Scientist: The target is an ASCH domain-containing protein from Enterobacterales, and the binder is a 93-residue minibinder.

Target sequence: MTVDELQQKYPGAPAWGFGDSPHMADELGALVAYGTKRASCSDYHAWRQDGEPVLPGDYHIILNGAGEPLCVIRTHTLRLVKFCDVTEQLAALEGEGDLSLAYWRKEHEAFFTRAGCFSPDMPLMFEEFDLVERC

Starting binder: GRIRIRLRIRVRGRTILFRAEAEGGRPVLRRLTDVIGDFPDIVRAFLRRLAIALRDPDFDEETLRELIRQARRLAREDGEDDFSIDYEYEEEN

Predicted complex (target, then binder):
Amino acid sequence: MTVDELQQKYPGAPAWGFGDSPHMADELGALVAYGTKRASCSDYHAWRQDGEPVLPGDYHIILNGAGEPLCVIRTHTLRLVKFCDVTEQLAALEGEGDLSLAYWRKEHEAFFTRAGCFSPDMPLMFEEFDLVERC
Amino acid sequence: GRIRIRLRIRVRGRTILFRAEAEGGRPVLRRLTDVIGDFPDIVRAFLRRLAIALRDPDFDEETLRELIRQARRLAREDGEDDFSIDYEYEEEN
């Protein structure tokens, strides 16, 4: 299915890729499509300023690094949690690397540093989602 | 303290259940039903405002009532006749 066809099936669903590069979009998108990655997080201040921030019940179309649709997800839970307070259980839900908190901290500190917002006490909007369908 | 809210939102003939919690300025908002399809903009605006307001340590039941009142006003302005919000509010130590 094309993005346009998916947006007809899931009206209002935005299409986007995980991460800040085509390579990350490929890697993280595959984890979502396999059902390994069931959560993601973002800077709370960016979430608050977004004109259409994620909310429980929303559908999202997940793209690979080439902009092609991989799957559709639906958010069921939002948590506000400080970076330093992310638990091993929450980190494992993101499904990345060896699922460890240490890996999660290393990769996300690097990510938020590139984004210019990292601090150990930064508020995160942590979302959990279900895989709805694969493309 | 810990705030715990159960929401029952009726809209367009559907009932949607949410749980909203806050502890130490850390809100959690969880959908409890498997309702399929888009939520109306009124529901989305209400949930967004609730998530933001729950971060405030001074959030109380009157804050929730005001958010609900605003949602009801917007529903009336949009002609959304089948719209209601019922809630249970608890505060724990």
């Amino acid at each position: 299915m094309t993005v346009d066809e998916l947006q007809q099936k899931y009206p209002g669903a935005p299409a986007w890729g995980f991460g800040d590069s085509p390579h990350m979009a490929d890697e993280l998108g595959a984890l979502v499509a396999y059902g390994t990655k069931r959560a993601s997080c973002s800077d709370y201040h960016a979430w608050r300023q977004d004109g259409e921030p994620v909310l429980p019940g929303d559908y999202h179309i997940i793209l690979n690094g080439a902009g092609e649709p991989l799957c559709v997800i639906r958010t069921h839970t939002l948590r506000l949690v400080k970076f330093c307070d992310v638990t091993e259980q929450l980190a494992a839900l993101e499904g990345e690397g060896d699922l460890s908190l240490a890996y999660w901290r290393k990769e996300h500190e690097a990510f938020f540093t590139r984004a210019g917002c990292f601090s150990p006490d930064m508020p995160l909007m942590f979302e959990e989602f279900d895989l709805v369908e694969r493309c | 303290g810990r705030i715990r809210i159960r929401l029952r939102i009726r809209v367009r003939g559907r009932t949607i259940l949410f749980r909203a919690e806050a502890e130490g300025g850390r809100p959690v908002l969880r959908r409890l039903t498997d309702v399929i399809g888009d939520f109306p903009d009124i529901v989305r605006a209400f949930l967004r405002r609730l998530a933001i307001a729950l971060r405030d340590p001074d959030f109380d039941e009157e804050t929730l009532r005001e958010l609900i009142r605003q949602a009801r006003r917007l529903a009336r302005e949009d002609g959304e006749d089948d719209f209601s919000i019922d809630y249970e509010y608890e505060e724990e130590n």

Where do they meet?

Colleague: The site spans a target strand, Arg74 to Leu80, the loop around Pro53 and Leu55, and a helix bearing Trp47 and Arg48. The binder's third strand pairs with that strand, while its first helix lies across the loop and helix. All structures and outcomes here are computed predictions, not measurements.

Scientist: Would tyrosine in place of the binder's Ile52 make it bind any differently?

Colleague: Yes, far more weakly, by prediction. Ile52, on the first helix, rests against target Arg48. With tyrosine, no reliable bound arrangement emerges, perhaps because the broad, rigid ring fits poorly there. The starting design remains the parent, meaning the best design so far, from which each mutant is made.

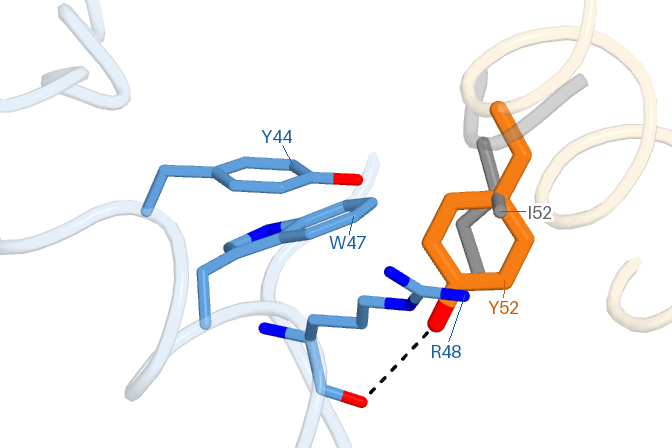
Tyrosine (orange) in place of binder Ile52 (gray), with target Tyr44, Trp47 and Arg48 in blue. In every panel, a dashed line is a polar contact in that particular model; the description keeps to bonds found in a majority of the models.

Scientist: Would the binder do better or worse with tyrosine in place of Leu29?

Colleague: Much worse, in the model. Leu29, on the third strand, makes a backbone hydrogen bond with target Leu78 and packs against target Pro56. The mutant cannot be placed with confidence. A larger side chain may crowd the space beside the paired strands.

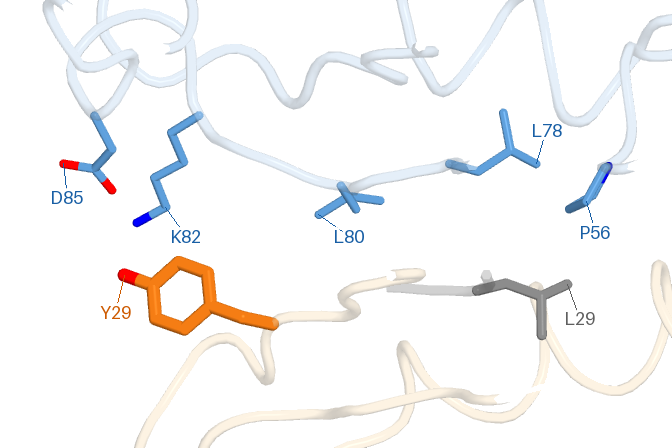
Tyrosine in place of binder Leu29, overlaid on the parent's pose near target Pro56, Leu78 and Leu80.

Scientist: If the parent acquires proline in place of Arg31, which direction does binding move?

Colleague: Downward, the prediction says. Arg31 pairs its backbone with target His76, and the mutant's docking is uncertain. Proline lacks an amide hydrogen and restricts the backbone, so it plausibly disturbs the strand pairing.

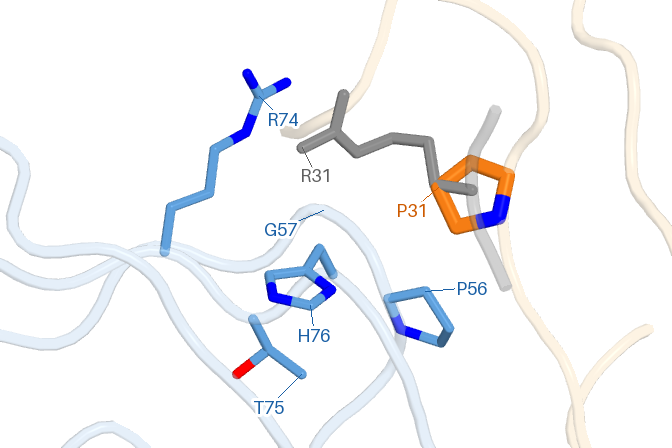
Proline in place of binder Arg31, with target Arg74, Thr75 and His76.

Scientist: Would tyrosine in place of Leu47 leave the binder binding any differently from the parent?

Colleague: Yes, it is expected to bind far more weakly. Leu47, on the first helix, only grazes target Leu55, yet the mutant has no dependable modelled complex. So light a contact explains little, though there may be no room for a ring.

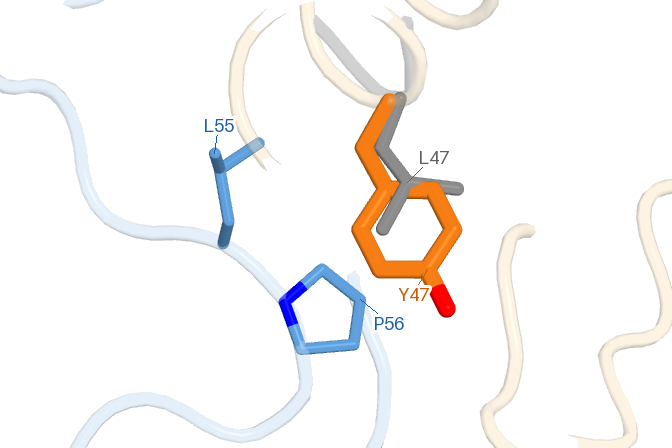
Tyrosine in place of binder Leu47, overlaid on the parent's pose beside target Leu55 and Pro56.

Scientist: Is the binder better or worse with aspartate in place of Arg30 and threonine in place of Arg44?

Colleague: Far worse, as predicted. In the parent, Arg30 hydrogen-bonds to target Thr77, while Arg44, on the first helix, lies against target Leu55 and forms a salt bridge with target Asp58. The mutant's position is unresolved. Threonine cannot keep that bridge, but the two substitutions' effects cannot be separated.

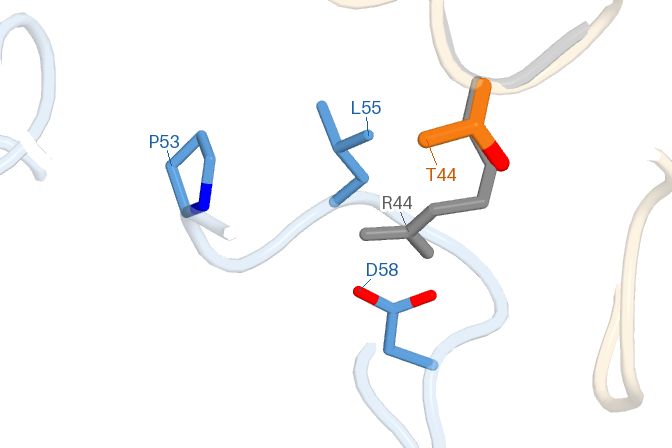
Threonine in place of binder Arg44, overlaid on the parent's pose near target Pro53, Leu55 and Asp58.

Scientist: Suppose the parent acquires alanine in place of Asp38 and histidine in place of Phe39. Which way does binding go?

Colleague: Sharply upward in the prediction, and this mutant becomes the parent. Both positions lie in the loop before the binder's first helix. Position 38 only brushes the target around Pro11, before and after. Phe39 covers target Pro56 and Gly57, whereas histidine keeps just Gly57, and binder Arg48 gains packing against target Leu55. Shedding a charge or shrinking the ring may help the loop settle, but neither substitution can take the credit alone.

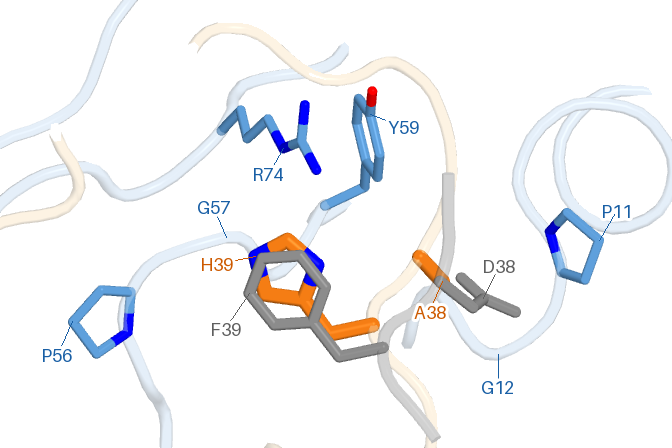
Alanine and histidine in place of binder Asp38 and Phe39, with target Pro11, Pro56, Gly57 and Tyr59.

Scientist: Would arginine in place of Ile52 change how this parent binds?

Colleague: Yes, modelled binding weakens. Arginine keeps isoleucine's packing against target Trp47 and Arg48 and hydrogen-bonds to the latter's backbone, but brings like charges together. Despite gains elsewhere, the binder's own Arg48 loses its hydrogen bond to that backbone. The repulsion or the lost bond might contribute.

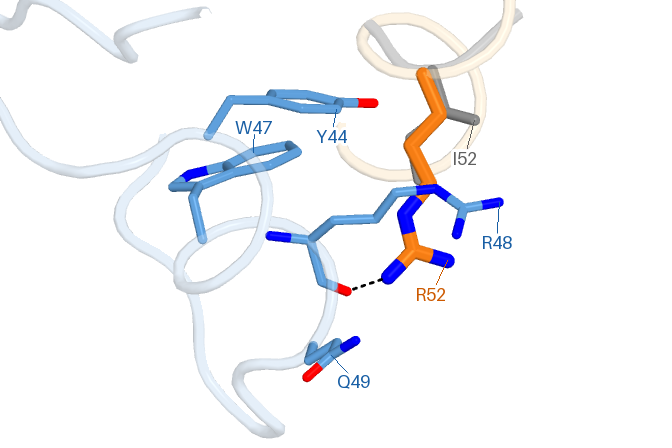
Arginine in place of binder Ile52, with target Trp47, Arg48 and Gln49.

Scientist: Would the binder bind better or worse with histidine in place of Arg44?

Colleague: Much worse, by prediction. Arg44 now forms salt bridges with target Glu52 and Asp58, hydrogen-bonds to the backbone of target Pro53 and leans on target Leu55. Histidine retains the Leu55 contact and a hydrogen bond to Asp58, but, being shorter and mostly neutral, it apparently cannot engage both acids.

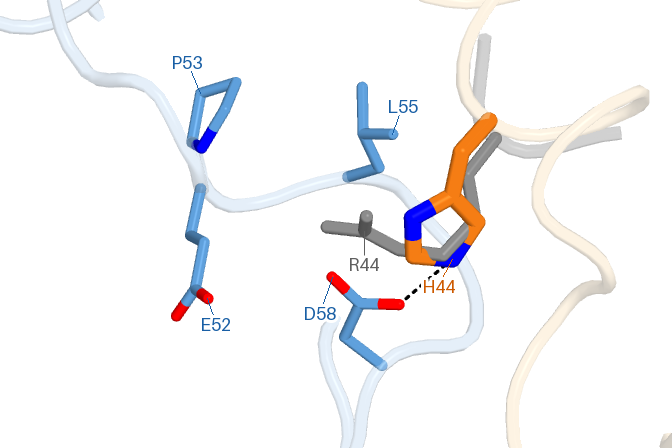
Histidine in place of binder Arg44, with target Glu52, Pro53, Leu55 and Asp58.

Scientist: With methionine in place of the parent's Gly37, where would binding move?

Colleague: Steeply downward, the model suggests. This loop glycine hydrogen-bonds through its backbone to target Tyr59 and Arg74, and the mutant yields no trustworthy placement. That close approach may require glycine's small size or its unusual backbone freedom.

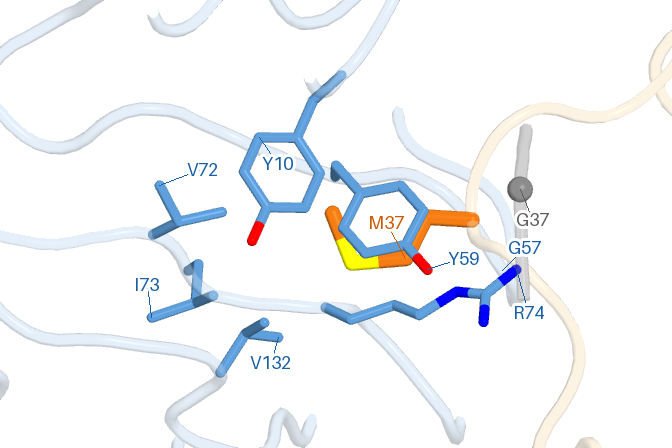
Methionine in place of binder Gly37, overlaid on the parent's pose near target Tyr59, Val72 and Arg74.

Scientist: Would alanine in place of Arg55 leave the binder binding any differently?

Colleague: Yes, it is predicted to bind more strongly, and the substitution is carried forward. Arg55, on the first helix, lies against target Tyr44 and Leu80, which alanine hardly reaches. Meanwhile, binder Leu29 regains packing against target Pro56. Removing a long side chain may let the rest of the interface seat better.

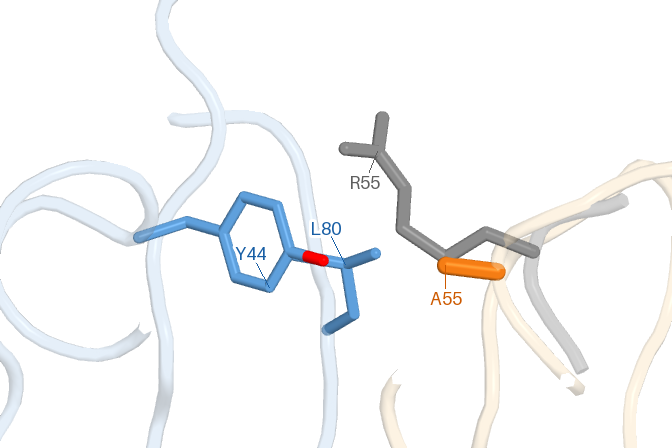
Alanine in place of binder Arg55, with target Tyr44 and Leu80.

Scientist: Better or worse with tyrosine in place of the binder's Arg44?

Colleague: Far worse, as computed. The tyrosine packs along target Glu52, Pro53 and Leu55 and hydrogen-bonds to that loop's backbone, but arginine's salt bridges vanish. Elsewhere, binder Asp34 gains a bridge to target Arg74, while binder Gly37 loses its bond to target Tyr59. As with histidine, the likely lesson is that this acidic spot needs positive charge.

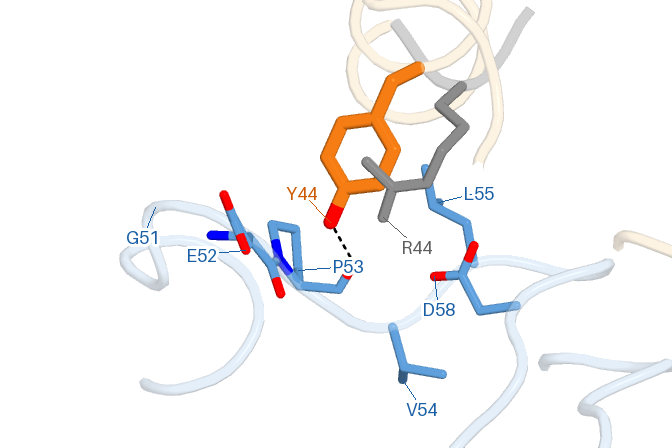
Tyrosine in place of binder Arg44, with target Glu52, Pro53, Leu55 and Asp58.

Scientist: If the parent takes asparagine in place of Arg31 and glutamine in place of Arg48, which way does binding move?

Colleague: Probably nowhere; the prediction stays flat and the parent stands. Asn31 keeps the backbone pairing with target His76 and swaps a like-charge approach to target Arg74 for a hydrogen bond. Gln48, on the first helix, still touches target Pro53 but lacks arginine's bonds to the backbone of target Asp50 and Gly51. Gains and losses may cancel.

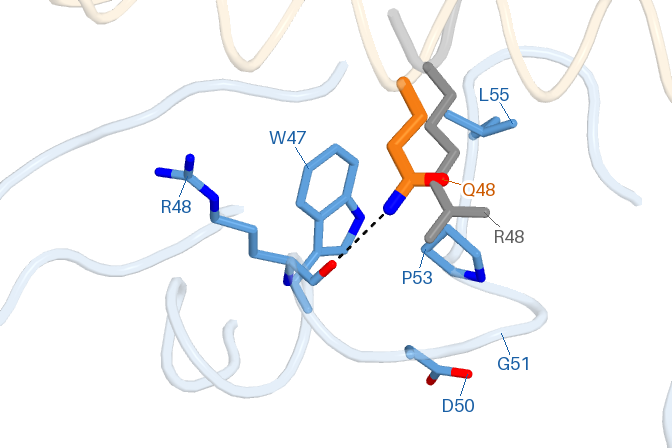
Glutamine in place of binder Arg48, with target Trp47, Arg48, Asp50, Gly51 and Pro53.

Scientist: Would valine in place of the parent's Pro27 make any difference?

Colleague: Yes, predicted binding is stronger, making this the new parent. Both residues pack against target Leu80 and pair with its backbone, so the contacts don't explain the gain. Valine generally suits a strand better than proline and may steady this end of the third strand.

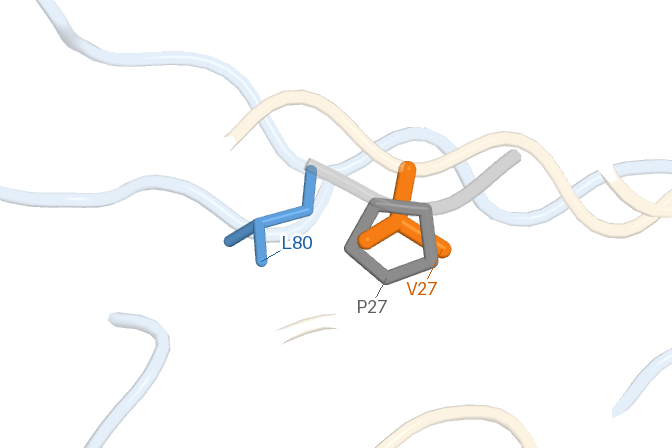
Valine in place of binder Pro27, beside target Leu80.

Scientist: Would the binder fare better or worse with glycine in place of Arg31 and alanine in place of Leu47?

Colleague: Worse, according to the model. Gly31 preserves the backbone bond to target His76 but loses the packing against target Arg74 and His76, while Ala47 sits against target Leu55. Glycine could loosen the strand, or alanine could weaken the binder's internal packing; either or both may be responsible.

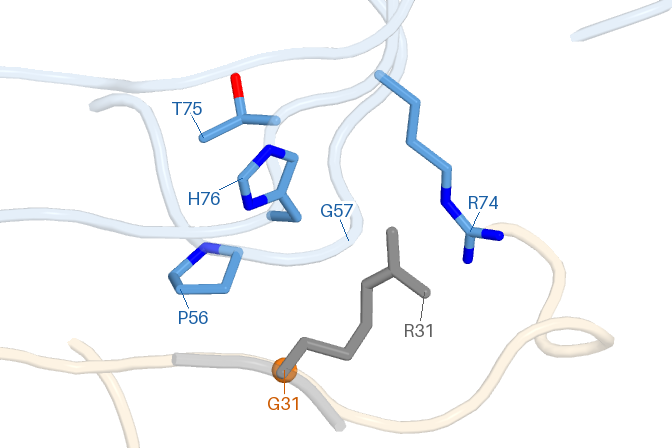
Glycine in place of binder Arg31, with target Pro56, Arg74 and His76.

Scientist: Imagine the parent with tyrosine in place of Val27 and asparagine in place of Arg30. Where does binding go?

Colleague: It is expected to stay level, so neither is kept. Tyr27 holds target Leu80 as valine does. Asn30 keeps the hydrogen bond to target Thr77 and removes a like charge near target Arg79, without evident net benefit. These positions seem tolerant while the strands stay paired.

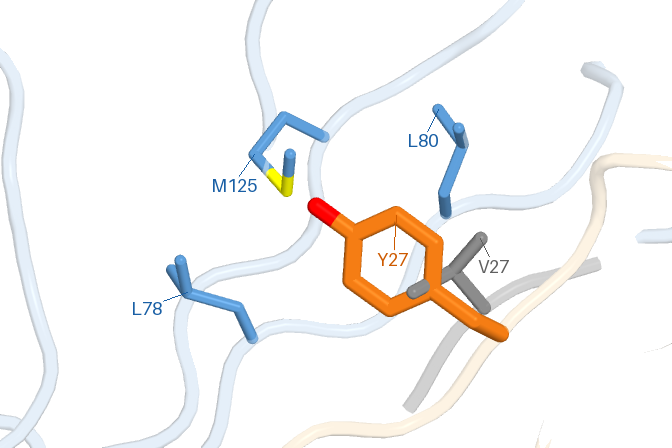
Tyrosine in place of binder Val27, with target Leu78, Leu80 and Met125.

Scientist: Would lysine in place of Ile52 leave the binder binding any differently?

Colleague: No, essentially no differently in the prediction, and isoleucine stays. Lysine still packs against target Trp47 and Arg48, adding hydrogen bonds with the latter. Positive charge alone therefore seems not to explain arginine's setback here. Lysine's slimmer tip may fit more easily, although the parents also differ.

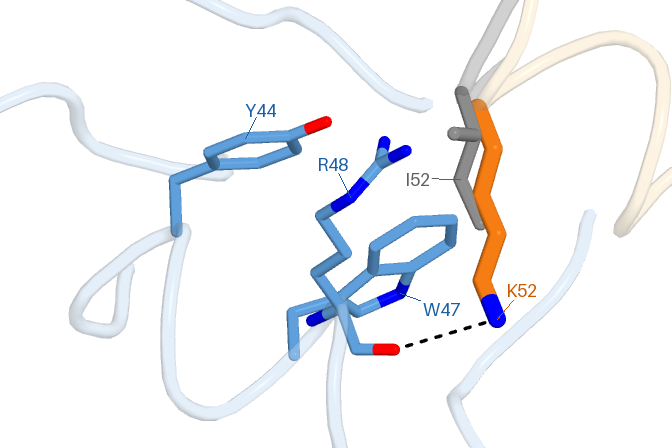
Lysine in place of binder Ile52, with target Tyr44, Trp47 and Arg48.

Scientist: Is the binder better or worse with alanine in place of Arg48 and methionine in place of Ala51?

Colleague: Neither; computed binding is similar, and the parent is unchanged. Ala48 keeps contact with target Leu55 but loses target Pro53 and the bond to target Asp50's backbone. A helical turn away, where Ala51 scarcely reaches the target, methionine spreads over target Trp47, Leu78, Arg79, Leu80 and Met125. That largely hydrophobic packing may offset the lost arginine.

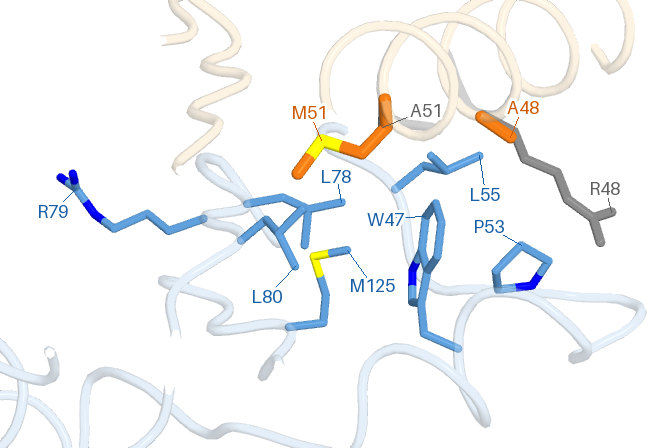
Alanine and methionine in place of binder Arg48 and Ala51, with target Trp47, Pro53, Leu55, Leu78 and Met125.

Scientist: Which design is best overall?

Colleague: The one carrying Val27, Ala38, His39 and Ala55, which has a confidently modelled interface and is predicted to bind far better than the start.

Its sequence: GRIRIRLRIRVRGRTILFRAEAEGGRVVLRRLTDVIGAHPDIVRAFLRRLAIALADPDFDEETLRELIRQARRLAREDGEDDFSIDYEYEEEN

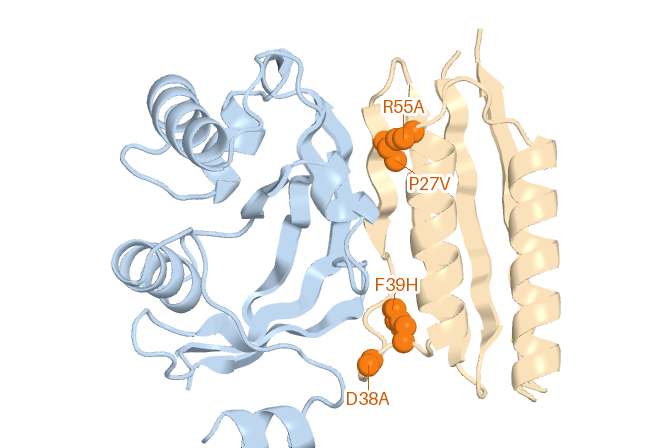
The final complex, with the target pale blue, the binder pale orange and side chains that differ from the start as orange spheres.

Scientist: So what does this target want from a binder?

Colleague: The predictions favor a strand whose positions 27, 29 and 31 pair with the backbone of target Leu80, Leu78 and His76. That means a strand-friendly residue such as valine at 27, leucine rather than tyrosine at 29, and no proline at 27 or 31. In the binder's loop they favor Gly37, close to target Tyr59 and Arg74, with Ala38 and His39 as a pair.

On the binder's helix, the clearest preference is Arg44, long and charged enough to reach target Glu52 and Asp58. Isoleucine or lysine at 52 suits target Trp47 and Arg48, and small alanine beats arginine at 55. Binder Arg48 appears replaceable, at least alongside other substitutions. The predictions argue against tyrosine at binder positions 47 and 52, arginine at 52, bulk at 37 and giving up the charge at 44.